Q: What surface does this minibinder cover?

A: It covers a largely hydrophobic patch of helices, edged by polar loops and a strand, on a PIN domain-containing protein from Lentisphaera. All structures and outcomes here are predictions, not measurements.

Q: The target is: MNILLDTHAFICFSSNQMDKLSQKAISSFLGINNEIFLSKASIWEMAIKINIGKIRLSKSVESLISTAVKNNIKILNTELKHILNYQKLKLHHNDPFDRLIISSAYSEQMKIISCDEKFSLYEEIVDIIW

The starting binder is: MSLEEEFFRIVEKYIEDEEDRREAEEKVREAVREEDSLVMKLRKLLEGPWKKAKGISKLVEEFAEVLLQ

Modelled complex:
């Protein structure tokens, strides 16, 4: 199955913060029949948050992405249909990065790994793994 | 038991071919040395010759249990 990581889950996987992940999230990430994706929305979100001092990572975003790609994580480009479907999402919250991740997963028929309870508000249209 | 030894035990339990076992253990050793990349390197390892392993789903669960310790 195709699985999209939310931004927080990606940071946890790339920084070996396993105690912040569920066993179901880890097992899904390691599953041999699963393709793992990272959205460019997450990359943009990380770049912004580092630039404004909201998060600090031990390695650069470029290094984290390079490692992810070398380990067969795929980068999901943002397509026009992801943006158009974004407009159709119920407004349960205002975070534009999370909503673009949700619309992208919906558009591509992907599941999302996320512990954020705000993602569960969209469970009618996207399967959330945690 | 060390983190390496726990993963080696799982590798030996599920991978029957000696050459595949040696390769898997070497990649596990490398992955453990660079803690920040551990789970990503394990994911790549599991995509390789392990597709033929009987009980691969159970192996994945055991790896996840070790990672959560």
């Amino acid at each position: 199955m195709n699985i999209l990581l939310d931004t927080h889950a990606f940071i946890c996987f790339s920084s070996n913060q396993m105690d912040k992940l569920s066993q179901k999230a880890i097992s899904s990430f390691l599953g041999i029949n699963n393709e793992i994706f990272l959205s460019k929305a997450s990359i943009w979100e990380m770049a912004i948050k580092i630039n404004i001092g909201k998060i600090r990572l031990s390695k650069s975003v470029e290094s984290l992405i390079s490692t992810a790609v070398k380990n067969n994580i795929k980068i999901l480009n943002t397509e026009l249909k992801h943006i158009l479907n974004y407009q159709k999402l119920k407004l349960h919250h205002n975070d534009p990065f999370d909503r673009l991740i949700i619309s992208s997963a919906y558009s591509e028929q992907m599941k999302i790994i996320s512990c954020d309870e705000k993602f569960s508000l969209y469970e009618e249209i996207v399967d959330i793994i945690w | 038991m060390s983190l390496e030894e726990e993963f080696f035990r799982i590798v030996e339990k599920y991978i029957e071919d000696e050459e595949d076992r040696r390769e898997a253990e070497e990649k596990v050793r490398e992955a453990v040395r660079e803690e920040d990349s551990l789970v990503m390197k394990l994911r790549k390892l599991l995509e390789g010759p392990w597709k033929k392993a009987k009980g691969i789903s159970k192996l994945v669960e055991e790896f996840a249990e070790v990672l959560l310790q």

Round 1 makes D36Q and M40Q. What happens?

A: Binder D36 grazes target S14, N16 and K59, while M40 nestles among target residues including F10, F13, F29 and I73. The modelled interaction gets weaker, so the start remains the baseline, the best design so far. No reliable pose emerges, plausibly because glutamine is too polar for that pocket, though either mutation could contribute.

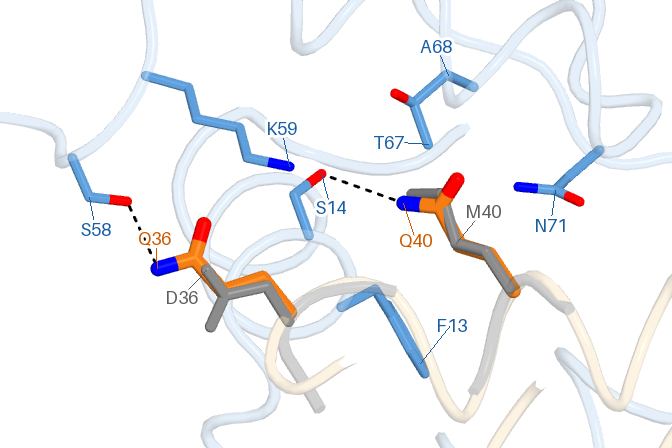
M40Q and D36Q, old side chains gray and new ones orange, with target residues including F13, K59 and N71 in blue. Throughout, dashed lines are the polar contacts of just the one model drawn; only those that persist from model to model count as bonds in the text.

Q: What about K44D and L46E in round 2?

A: K44 hydrogen-bonds to the target's K70 backbone and rests against N71; L46 contacts target L30. The pair weakens the modelled interaction. D44 bonds to target N72, which binder E47 releases, and E46 meets target I32 close to E35. Charge repulsion and the lost backbone bond may both hurt.

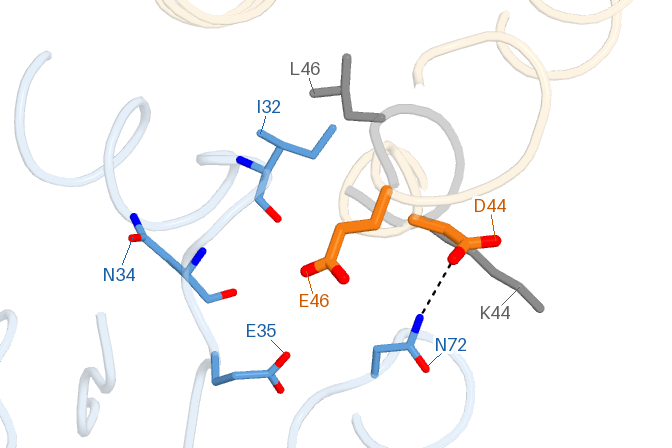
L46E and K44D near target I32, E35 and N72, with the old binder overlaid on the new pose.

Q: And E35G with S57E in round 3?

A: Binder E35 bonds through its backbone to target N16; S57 has no lasting contact. The modelled interaction gets stronger, and both mutations enter the baseline. G35 keeps the bond and E57 stays free of the target, so the contacts leave the gain unexplained.

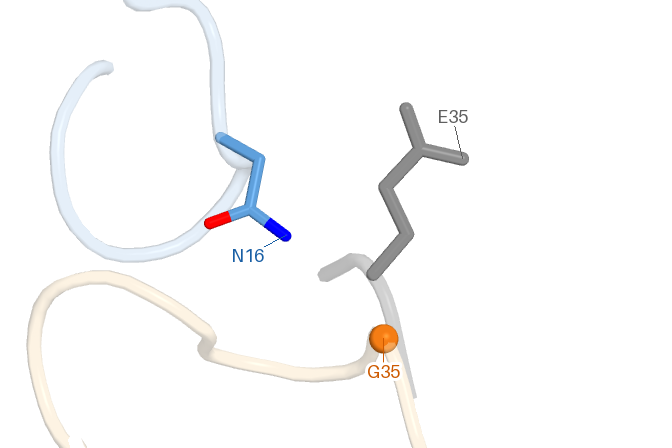
E35G beside target N16.

Q: What does V39A do in round 4?

A: V39 lies against target F13, M18, F29 and L30. Alanine strengthens the modelled interaction and is kept. It gives up L30, but binder S37 gains hydrogen bonds to target S14 and N16, and binder E61 to target Q23. The smaller side chain probably lets the neighboring loop settle better.

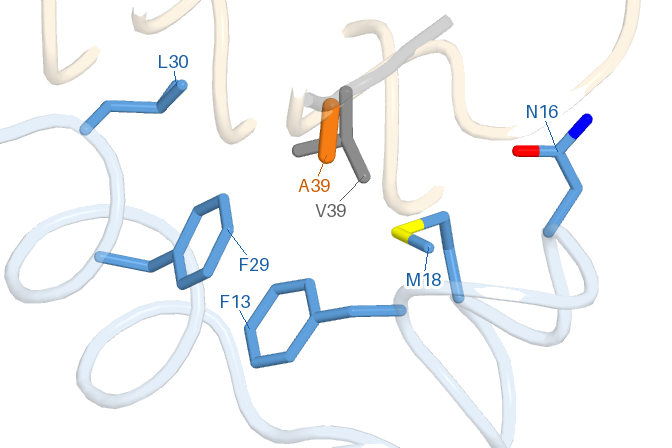
V39A among target F13, M18, F29 and L30.

Q: Round 5 pairs K44N with K51Y. How does that go?

A: K44 holds the target's K70 backbone, while K51 only brushes target I32. The modelled interaction weakens. Y51 remains marginal, and N44 merely skims target K70, N71 and N72, probably too short to make lysine's bond.

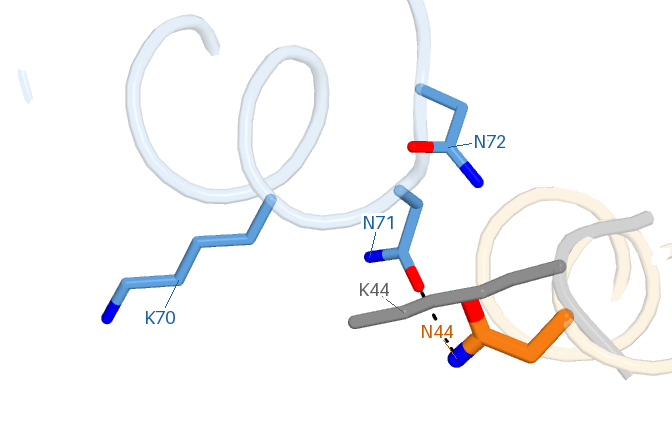
K44N beside target K70, N71 and N72.

Q: What about L68V in round 6?

A: L68 sits against target Q23 and I26. The modelled interaction is about the same, and the baseline stands. Valine keeps both contacts, suggesting a smaller hydrophobic group suffices, although binder E61 loses its bond to Q23.

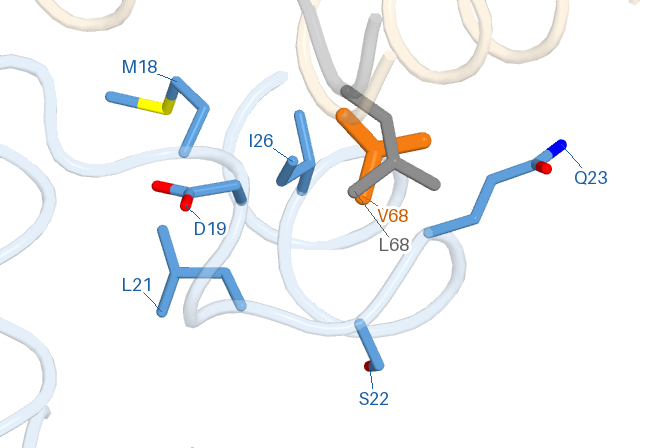
L68V near target Q23 and I26.

Q: And L42M with L68D in round 7?

A: L42 hardly reaches target L30; L68 covers target Q23 and I26. Here the modelled interaction gets weaker. M42 adds little, D68 retains only I26, and binder V60 leaves target S27. A charge against hydrophobic I26 is a plausible cost.

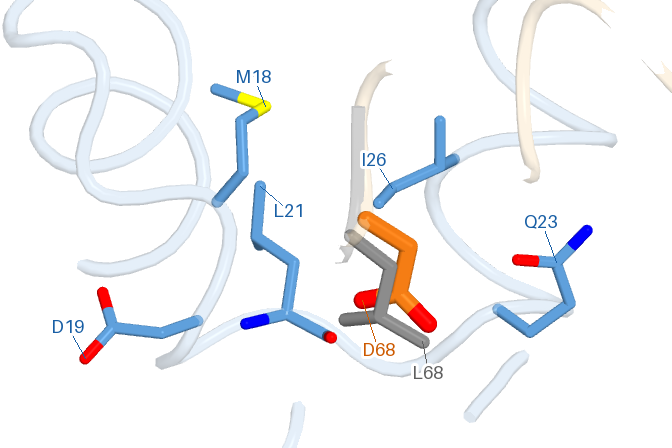
L68D near target D19, Q23 and I26.

Q: Round 8 combines E47L and L68V. What follows?

A: E47 hydrogen-bonds to target N72, and L68 contacts target Q23 and I26. The modelled interaction grows stronger, so both carry forward. L47 lies against target I32 and N72, V68 keeps leucine's partners, and binder E65 meets Q23. Since L68V alone changes little, E47L probably supplies the gain by covering I32.

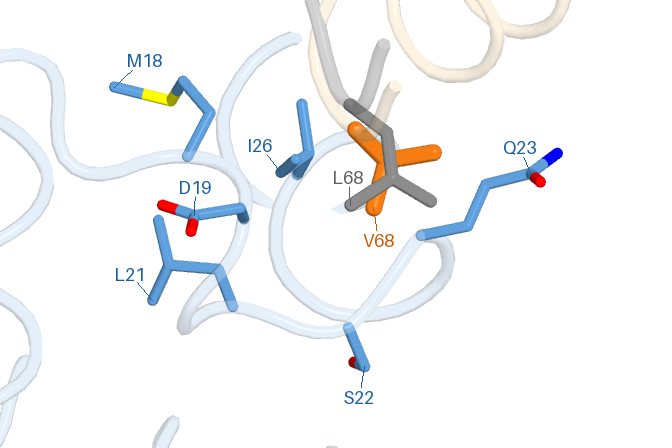
L68V with target M18, Q23 and I26.

Q: What does I15F do in round 9?

A: I15 sits in a binder loop without steady target contact. The modelled interaction is essentially unchanged, and the baseline keeps isoleucine. Phenylalanine seems equally out of the target's reach.

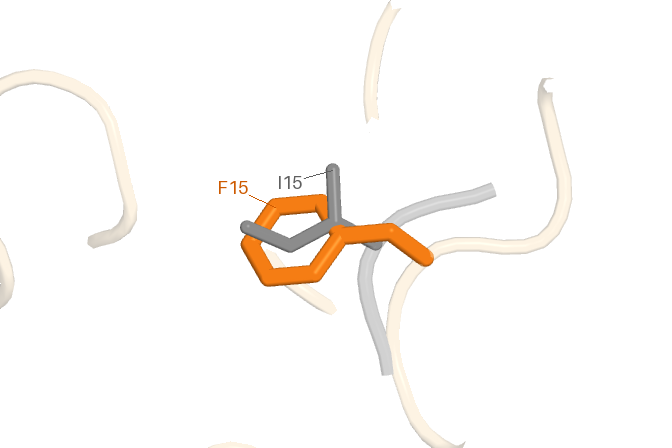
I15F, with no target residue near enough to draw.

Q: And D36E with I56L in round 10?

A: D36 now forms a salt bridge with target K59, and I56 touches target I32. The modelled interaction comes out weaker. L56 keeps I32, but E36 trades the bridge for a backbone bond to target N16, which binder G35 and S37 release. That loop rearrangement may be the cost.

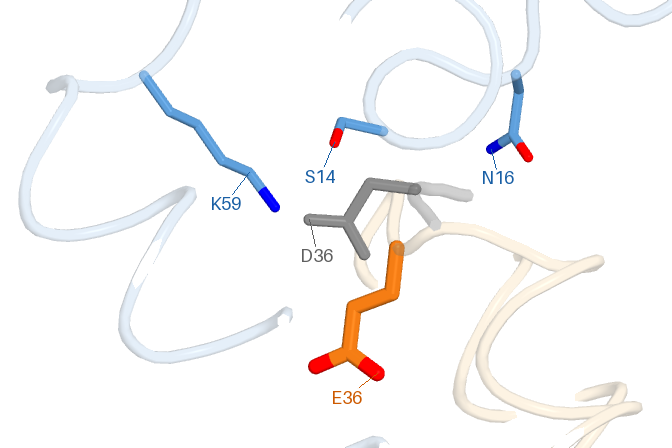
D36E near target S14, N16 and K59.

Q: Round 11 joins D36E to K44F. What happens?

A: D36 pairs with target K59, and K44 with the target's K70 backbone. Again the modelled interaction weakens. The loop rearranges as before, and F44, whose side chain cannot donate a hydrogen bond, only grazes target N71. Both changes could matter.

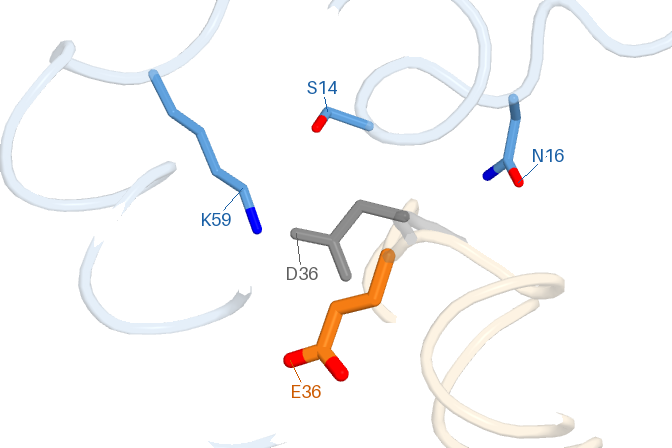
D36E with target S14, N16 and K59.

Q: What about A39V and L42I in round 12?

A: A39 fits against target F13, M18 and F29; L42 skims target L30. Together the mutations make the modelled interaction weaker. Both new residues contact L30, yet binder G35 and S37 lose their bonds to target N16. As round 4 suggests, valine's bulk may unsettle the loop.

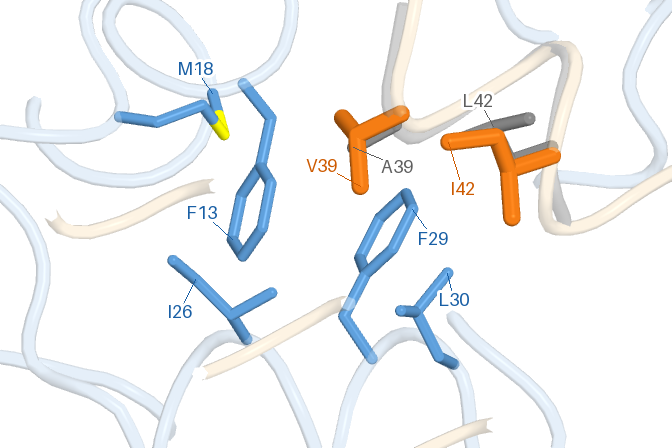
A39V and L42I near target F13, M18, F29 and L30.

Q: And R43Q with L67V in round 13?

A: R43 hydrogen-bonds to the target backbone at F29, N34, N71 and N72; L67 rests on target M18 and I26. The modelled interaction gets far weaker, with no dependable pose. Glutamine probably cannot span arginine's network, though shortening L67 may contribute.

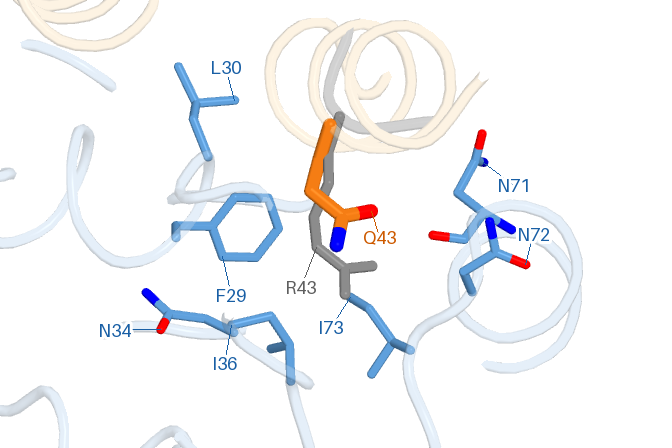
R43Q among target F29, N34, N71 and N72.

Q: Round 14 brings K44R and V60F. How do they fare?

A: K44 bonds to the target's K70 backbone, and V60 lies on target S27 and L30. The modelled interaction becomes much weaker. R44 loses the bond, F60 keeps only L30, and binder L46 and L47 leave target L30 and I32, respectively. The bulky ring may shift the helices, but its effect is not isolated.

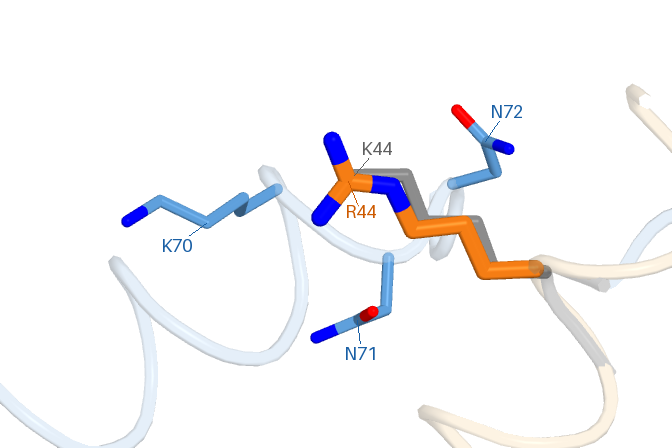
K44R beside target K70, N71 and N72.

Q: What does D36F do in round 15?

A: D36 makes its salt bridge to target K59. The modelled interaction holds roughly steady, leaving the baseline alone. F36 leans on target K59 and T67, perhaps compensating for the lost bridge.

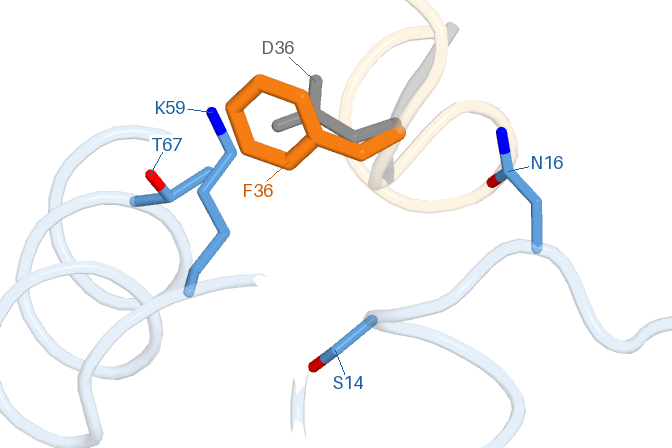
D36F near target K59 and T67.

Q: And D36Y in round 16?

A: Starting from that same bridge, the modelled interaction hardly changes, so aspartate stays. Y36 rests against target K59, again suggesting that packing can replace charge pairing here.

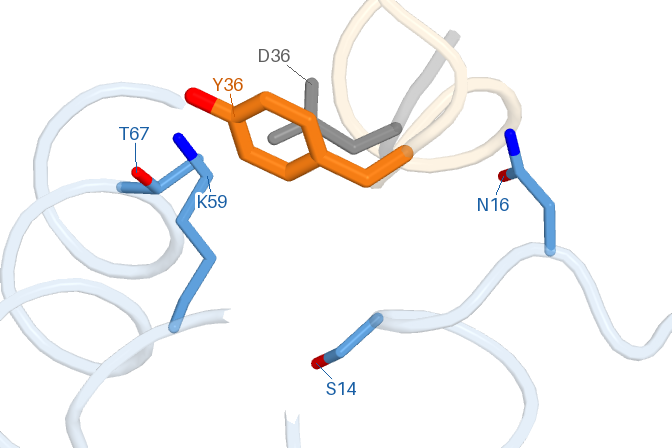
D36Y near target K59 and T67.

Q: What about L47R in round 17?

A: L47 contacts target I32 and N72. The modelled interaction stays about level, and leucine remains. R47 still covers I32, bonds to the target backbone at I32 and N34, and forms a salt bridge with target E35. The cost of shedding water may offset these additions.

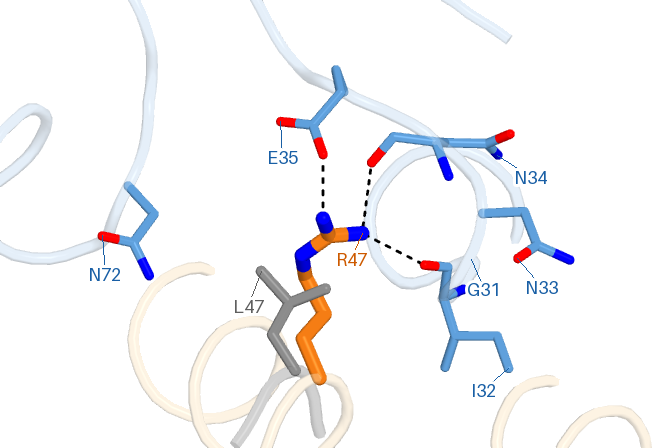
L47R near target I32, N34 and E35.

Q: Which design is best overall?

A: The round 8 design, carrying E35G, V39A, E47L, S57E and L68V. Its modelled interaction is far stronger than the start's, with a confidently predicted interface.

Its sequence is: MSLEEEFFRIVEKYIEDEEDRREAEEKVREAVREGDSLAMKLRKLLLGPWKKAKGIEKLVEEFAEVLVQ

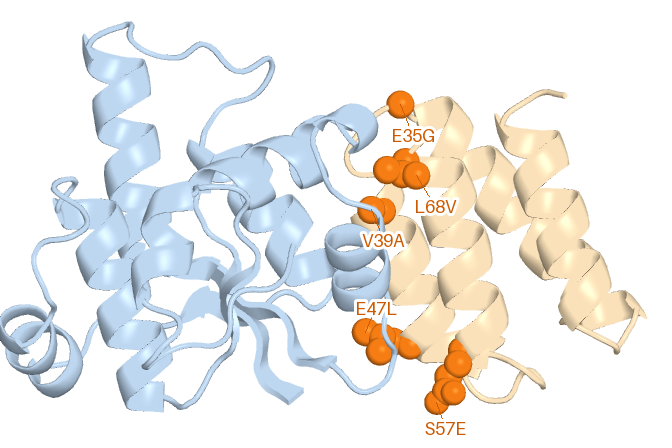
The final complex, target pale blue and binder pale orange, with side chains changed from the start as orange spheres.

Q: What does this target want from a binder?

A: The predictions favor M40 in the target's aromatic pocket, with R43 and K44 reaching its backbone, although these positions change only in paired mutations. They favor a small alanine at 39 and a loop, from G35 to L38, that hydrogen-bonds to target S14 and N16. Binder position 47 suits leucine or arginine, both covering target I32, and 36 accepts aspartate or an aromatic ring. Aliphatic residues at 46, 56, 60, 64, 67 and 68 cover the target's M18, I26, L30 and I32.

The paired mutations suggest avoiding a polar residue at 40, shorter side chains at 43, replacements for K44, acids at 46 or 68, glutamate at 36 and a bulky ring at 60.